# Side-chain replacements in a minibinder for a Fibrobacter pentapeptide repeat-containing protein

The target was a pentapeptide repeat-containing protein from Fibrobacter.

Target sequence: MAPGKYIGQVFTEKVEICEGESTFENCVFEEGVLVKGNTKSHFLSGEFPSASFKACSFRGENEPSVSLWHFAQCSFVNCQMFSENCVTLRIDAGAHGTFNNCKIDYTKCAAAIMIEASGDFENCSFRCSGDVVGELSALPVYFDANNKERTRFVNNTLNGERL

Starting binder sequence: MKLEEFVEFIKERMSGLSENQRKMVEMVLDLFEIYQENVGDDPDEVEEILRDYLRNEAGFSEETIEIYLIFVKDLVEIYEELVENE

Co-folded model of the target and the binder:
């Protein structure tokens, strides 16, 4: 997908962003989004793909509705996201995402934050659409063993209760 | 271009990264230097040395190892192209 500014659009196929800076406002991603750096290109240029999403919604079925990989840097403001049969959000391989005032719906796990990846979740609402299972409700985010402290959580809720 | 100059070039390009991203790049650069110090041997053998290090010394999963090696190979390709074009 070409870098640019997109307003009020509905994307019926998976959107893949691998370069440049893009902004999306009031868009619907029916098959989700993948933002993934081109590994060889970003070492040469020093520039990574970035995207800003405001008032967008993301759906996924058997894969995350939002996937950030390979040094991608993205921001989400007033967004909502959900995956039916997979973790809703995956941040991996050096990527970073900021989430402000977002609704992150999930069935078993809201997010997986993996290898050297990190997130920043402020004023977000995590909402389990299935039965809440025991102690998993205490932290709806899976972390690689050594990277939990790399992610910031401020003023978030799980099913309406303060985290 | 000398190996040390290339490593500093990459570090300067990556200076705007977050702390987490810089740590990953530094590990990739360390592995890249090990690779280059053993160039001239069997490439598959050098790659296995890196895999064994990442698995046994760093304790990384196979999934993590593959991601690091992808980045190392990218640096190898970049460096070889720069050397060929001198």
């Amino acid at each position: 997908m070409a870098p640019g500014k997109y307003i009020g659009q509905v994307f019926t196929e998976k959107v893949e962003i691998c370069e440049g800076e893009s902004t999306f406002e009031n868009c619907v991603f029916e098959e989700g989004v993948l933002v993934k750096g081109n590994t060889k290109s970003h070492f040469l240029s020093g520039e990574f793909p970035s995207a800003s999403f405001k008032a967008c919604s993301f759906r996924g079925e058997n894969e995350p509705s939002v996937s950030l990989w390979h040094f991608a840097q993205c921001s989400f403001v007033n967004c909502q996201m959900f995956s039916e049969n997979c973790v809703t959000l995956r941040i991996d391989a050096g990527a970073h995402g900021t989430f402000n005032n977002c609704k992150i719906d999930y069935t078993k796990c809201a997010a997986a934050i993996m290898i050297e990846a990190s997130g920043d979740f402020e004023n977000c609402s995590f909402r389990c659409s299935g039965d809440v299972v025991g102690e998993l409700s205490a932290l709806p985010v899976y972390f690689d063993a050594n990277n939990k402290e790399r992610t910031r959580f401020v003023n978030n809720t799980l099913n309406g209760e303060r985290l | 271009m000398k190996l040390e100059e290339f490593v500093e070039f990459i570090k300067e390009r990556m200076s705007g990264l977050s702390e987490n991203q810089r740590k990953m790049v530094e590990m990739v650069l360390d592995l890249f230097e090990i690779y280059q110090e053993n160039v001239g041997d069997d490439p598959d053998e050098v790659e296995e040395i890196l895999r064994d290090y990442l698995r046994n010394e760093a304790g990384f999963s196979e999934e993590t190892i593959e991601i690091y090696l992808i980045f190392v190979k990218d640096l190898v390709e970049i460096y070889e192209e720069l050397v060929e074009n001198e």

All structures and binding effects here were computed, and none was tested experimentally.

## I67D and D74T

With I67D and D74T, computed binding went down. The binder's Ile67 had rested against target Ala93 and Ile115, while its Asp74 hydrogen-bonded to Thr39 and the Lys40 backbone. The mutant could not be placed reliably, but a charge on that nonpolar patch was a plausible cost.

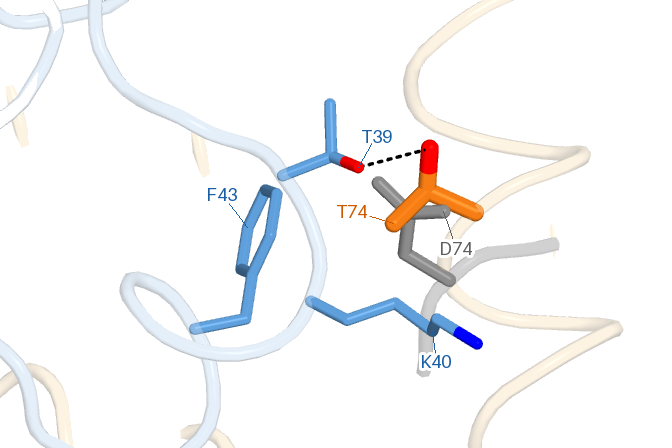
D74T beside target Thr39, Lys40 and Phe43, with the old side chain gray, the new one orange and target residues blue. The close-ups each come from a single predicted structure, whose polar contacts are dashed; only those that persist from model to model count as bonds in the text.

## I10M and L17F

I10M with L17F sharply decreased predicted affinity. Binder Ile10 had only grazed target Phe43, whereas Leu17, in a loop, lay against target Phe48 and Phe71. A rigid ring might have crowded those aromatics, though no dependable model emerged to show it.

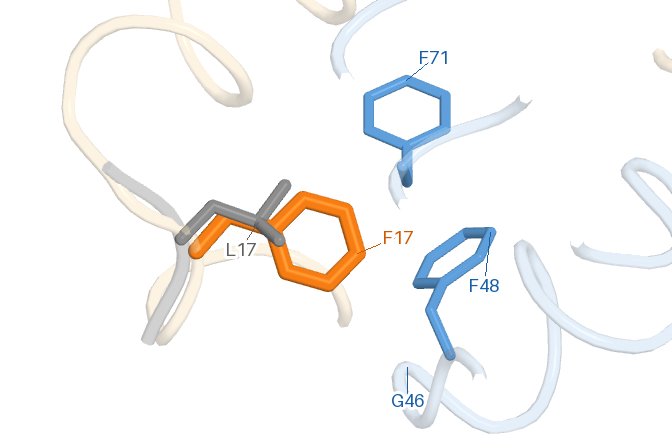
L17F near target Gly46, Phe48 and Phe71.

## F71L and E77L

The mutant carrying F71L and E77L was predicted to bind more weakly. In helix 4, the binder's Phe71 had touched target Thr39, Phe43, His70 and Phe71, and Glu77 had formed a salt bridge with Lys40. The new arrangement was uncertain, but leucines offered neither ring nor charge.

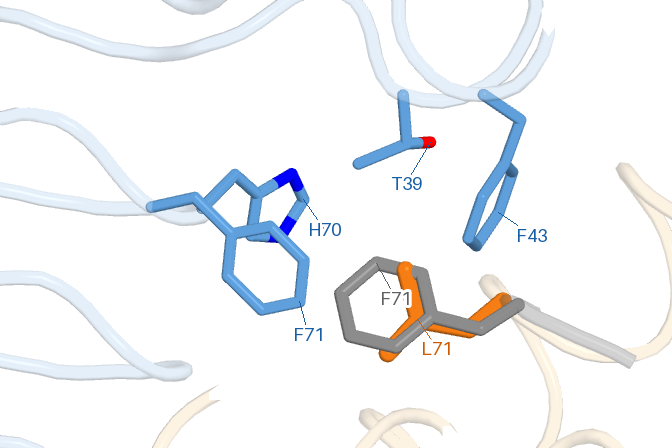
F71L among target Thr39, Phe43, His70 and Phe71.

## V25A and F71L

Pairing V25A with F71L was expected to hurt binding badly. Both original side chains had touched the target's Phe71. Shrinking them together probably left that ring poorly covered, although the binder's position was unresolved.

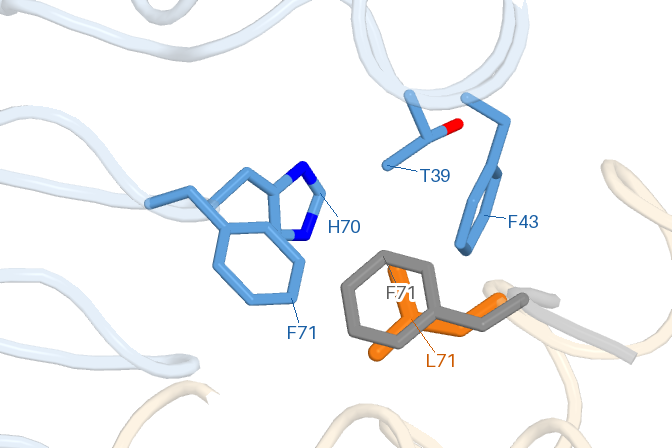
F71L facing target Thr39, Phe43, His70 and Phe71.

## L17F and E77H

Predicted affinity decreased with L17F and E77H. Histidine, usually neutral, was an unlikely substitute in the salt bridge to target Lys40, and phenylalanine again added bulk beside target Phe48. With no trustworthy model, neither could be singled out.

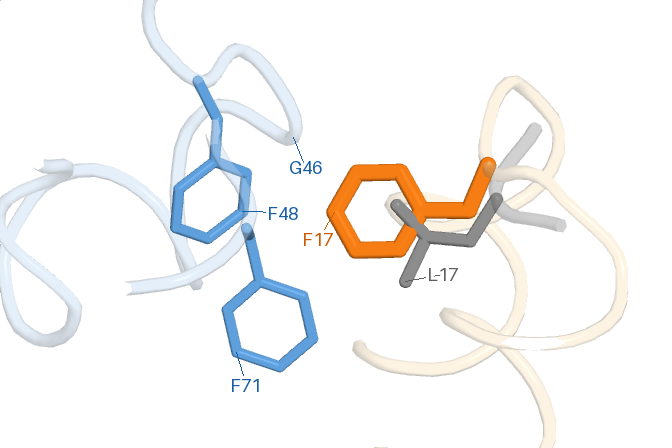
L17F alongside target Gly46, Phe48 and Phe71.

## K23Y and F71K

K23Y and F71K sent computed binding far down. Binder Lys23 had made no lasting contact, so suspicion fell on exchanging the ring at 71 for a charge amid the target's aromatics. That remained an inference, since the mutant found no convincing placement.

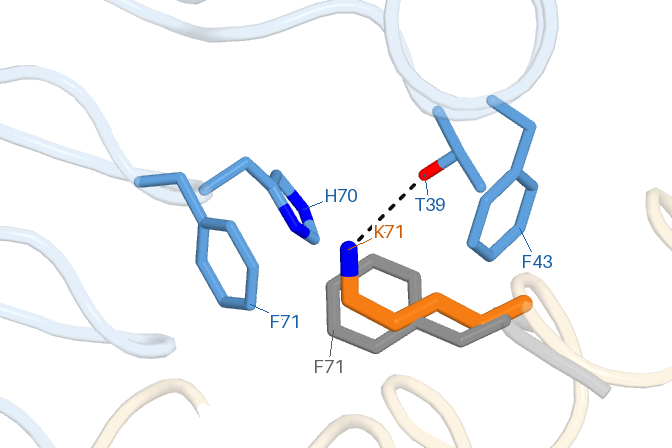
F71K amid target Thr39, Phe43, His70 and Phe71.

## R13V and N20F

The R13V and N20F mutant was predicted to bind more weakly. Binder Arg13 had hydrogen-bonded to the backbone of target Leu44, and Asn20 to Arg150. Neither new side chain could form such bonds, and their own contacts could not be established.

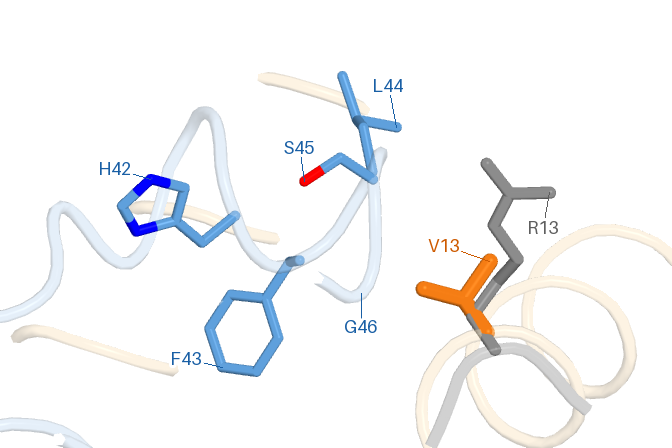
R13V beside the target stretch from His42 to Gly46.

## R13N and E81N

R13N together with E81N was expected to hurt binding. Asparagine was perhaps too short to reach target Leu44 from position 13, and it lacked the charge with which Glu81 had paired with target Lys40. The modeled complex was too uncertain to check either idea.

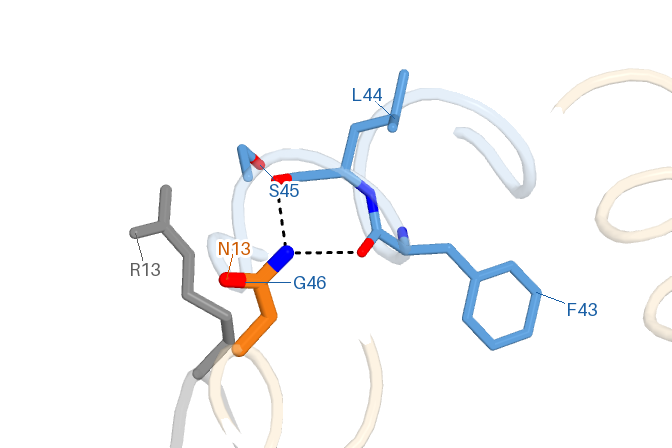
R13N near target Phe43, Leu44, Ser45 and Gly46.

## Y68Q and E77K

A large decrease in predicted affinity followed Y68Q and E77K. Binder Tyr68 had hydrogen-bonded to target Glu116, and the charge reversal at 77 probably turned attraction to Lys40 into repulsion. No reliable structure was obtained, and the starting design was still the parent sequence.

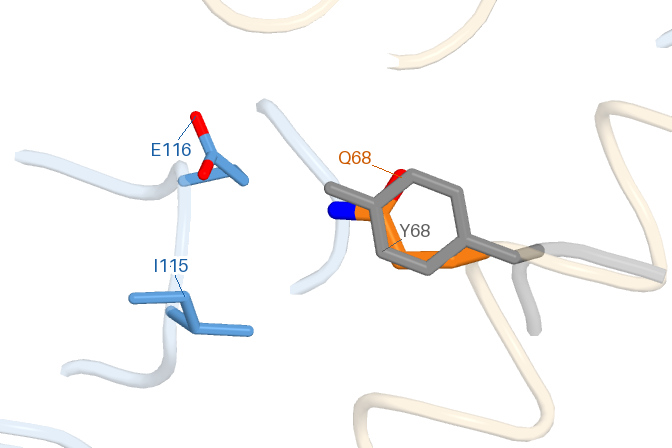
Y68Q near target Ile115 and Glu116.

## E63Y and I78A

With E63Y and I78A, computed binding went up. Binder Glu63 had formed a salt bridge with target Arg90 but sat close to the like-charged Asp92. Tyr63 hydrogen-bonded to both and laid its ring against Asp92, Met114 and Ile115, plausibly trading repulsion for packing.

Ala78 only brushed target Lys40 and Leu44, which isoleucine had pressed against. Elsewhere, binder Phe6 reached Leu44, while Tyr68 lost its bond to Glu116. Both replacements entered the parent sequence, their separate contributions unknown.

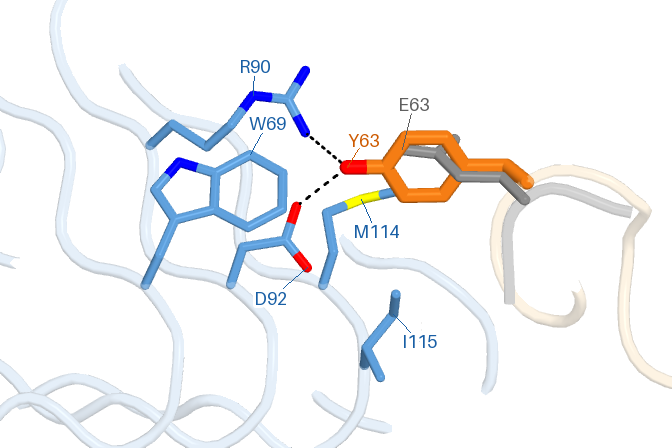
E63Y with target Trp69, Arg90, Asp92, Met114 and Ile115.

## L17R and F71Y

The mutant with L17R and F71Y was predicted to bind more tightly. Binder Arg17 still lay against target Phe48 and now hydrogen-bonded to the backbone of target Phe71, in place of leucine's packing there. Tyr71 kept a ring among the target's aromatics and added a hydrogen bond to His70. Each seemed to combine nonpolar contact with a useful polar tip, and both were carried forward.

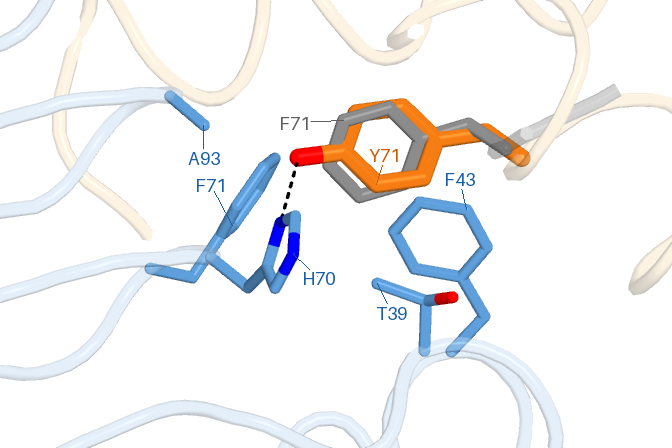
F71Y among target Thr39, Phe43, His70, Phe71 and Ala93.

## Y63D and I67T

Y63D and I67T decreased predicted affinity. Binder Asp63 held none of tyrosine's contacts and brought a negative charge back toward target Asp92. Thr67 merely skimmed Ala93, whereas isoleucine had packed against His70 and Ile115. Both were probably too short and polar to cover this patch.

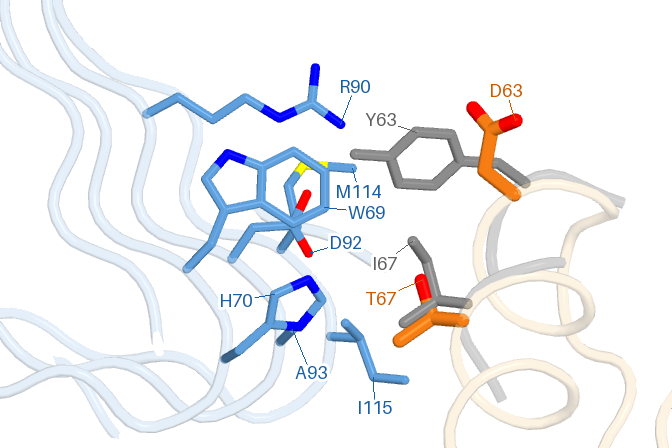
Y63D and I67T opposite target residues including His70, Asp92, Ala93 and Ile115.

## R13A and Y71W

Computed binding went down with R13A and Y71W. Binder Ala13 lost arginine's bond to the target Leu44 backbone and hardly reached the surface. Trp71 retained the His70 hydrogen bond but packed against Ala93 instead of His70. Binder Lys23 also lost a salt bridge to Glu116, so the cost could not be pinned on the larger ring.

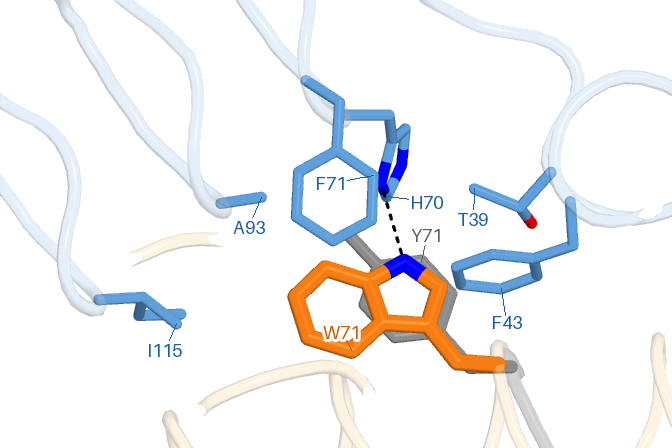
Y71W with target Thr39, Phe43, His70, Phe71, Ala93 and Ile115.

## R13K, S18P and L50V

Together, R13K, S18P and L50V were expected to help binding. Binder Lys13 gave up arginine's hydrogen bond but lay along target Leu44 and Ser45, suggesting that reach mattered more than that bond. Pro18 lightly touched Gln73 and may have stiffened its loop, while position 50 stayed clear of the target. Binder Gln21 gained a bond to the target Phe71 backbone. No single cause stood out, and all three joined the parent sequence.

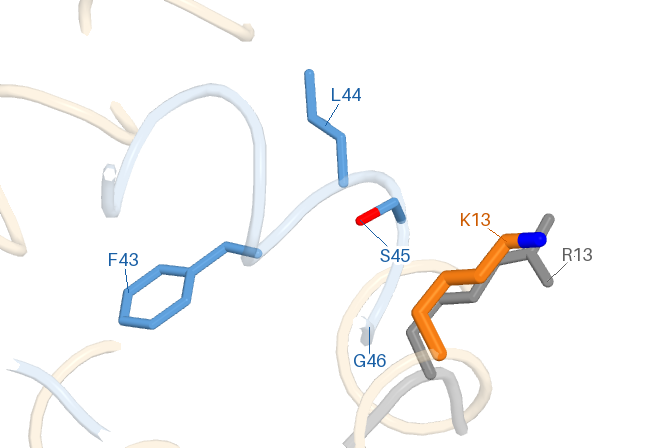
R13K along target Phe43, Leu44, Ser45 and Gly46.

## M24L, Y63W and E81Q

The M24L, Y63W and E81Q mutant was predicted to bind much more weakly. Binder Leu24 preserved methionine's contacts with target Phe71, Ala93 and Glu116. Trp63 still bonded to Asp92 but left Met114 and Ile115 for Trp69, and neutral Gln81 lost the Lys40 salt bridge. Those two losses were the likelier causes.

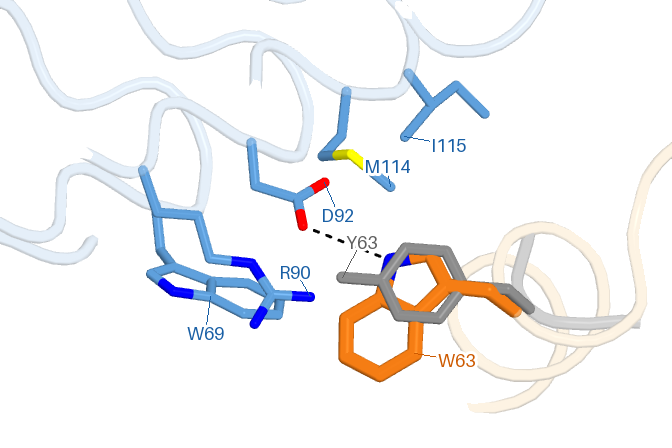
Y63W near target Trp69, Arg90, Asp92, Met114 and Ile115.

## P18T, Q21M and D74Q

Predicted affinity decreased steeply with P18T, Q21M and D74Q. Binder Met21 packed against target Phe48 and Phe71 but could not make glutamine's bonds to the Phe71 and Gly94 backbones, and neighboring binder residues lost aromatic contacts. Thr18 made no lasting contact. Gln74 kept the Thr39 bond, though without a negative charge beside Lys40. Losing the anchoring at 21 was a plausible explanation.

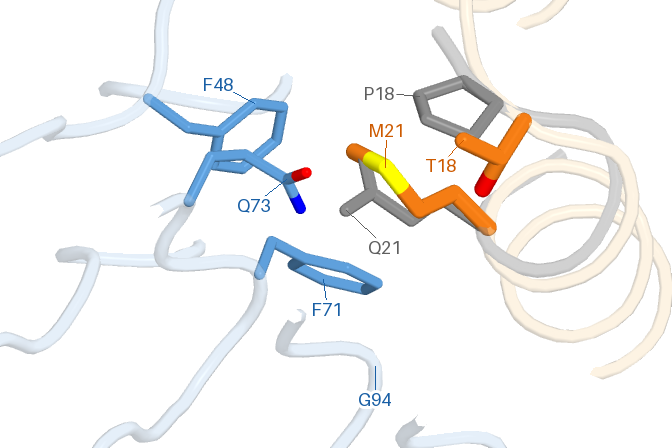
Q21M and P18T near target Phe48, Phe71, Gln73 and Gly94.

## N20S and L69A

N20S with L69A was expected to hurt binding. Binder Ser20 still touched target Arg150 but lost asparagine's bond to the Glu116 backbone, perhaps for lack of reach. Position 69 did not engage the target with either side chain, so any effect there was presumably indirect. The parent sequence was retained.

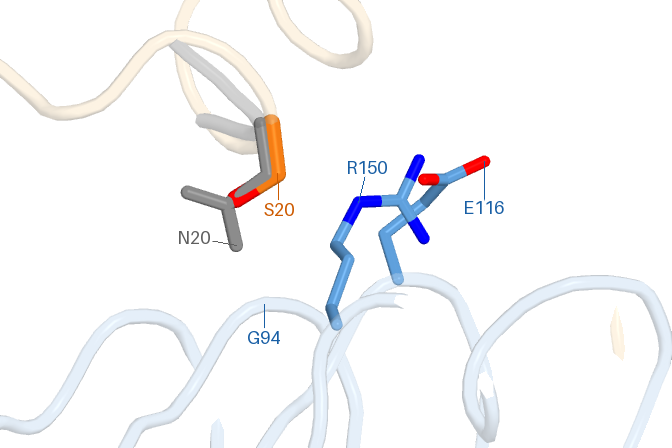
N20S beside target Gly94, Glu116 and Arg150.

## What the target wants from a binder

The best design carried R13K, L17R, S18P, L50V, E63Y, F71Y and I78A. It had a confidently modeled interface and was predicted to bind far more tightly than the starting design.

Final binder sequence: MKLEEFVEFIKEKMSGRPENQRKMVEMVLDLFEIYQENVGDDPDEVEEIVRDYLRNEAGFSEYTIEIYLIYVKDLVEAYEELVENE

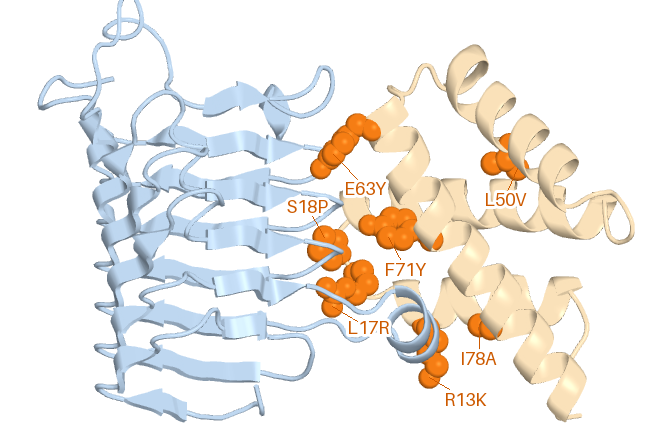
The final complex, with the target pale blue, the binder pale orange and side chains differing from the start as orange spheres.

Although replacements were always tested in groups, the predictions favored covering the target's Phe43, Phe48 and Phe71 with nonpolar surface from binder Met14, Met24, Val25, Leu75 and especially Tyr71. Near target Asp92, Met114 and Ile115, they favored tyrosine at 63 and a hydrophobic side chain at 67.

Around that core, they favored long side chains at binder positions 13 and 17, amides at 20 and 21 to bond with the target backbone, and acids at 74, 77 and 81 near target Lys40.

The choices to avoid, judging by mutants with weaker predicted binding, were leucine or lysine at 71, tryptophan at 63 or 71, phenylalanine at 17, short side chains at 13, polar ones at 67, and removing or reversing the negative charges facing Lys40.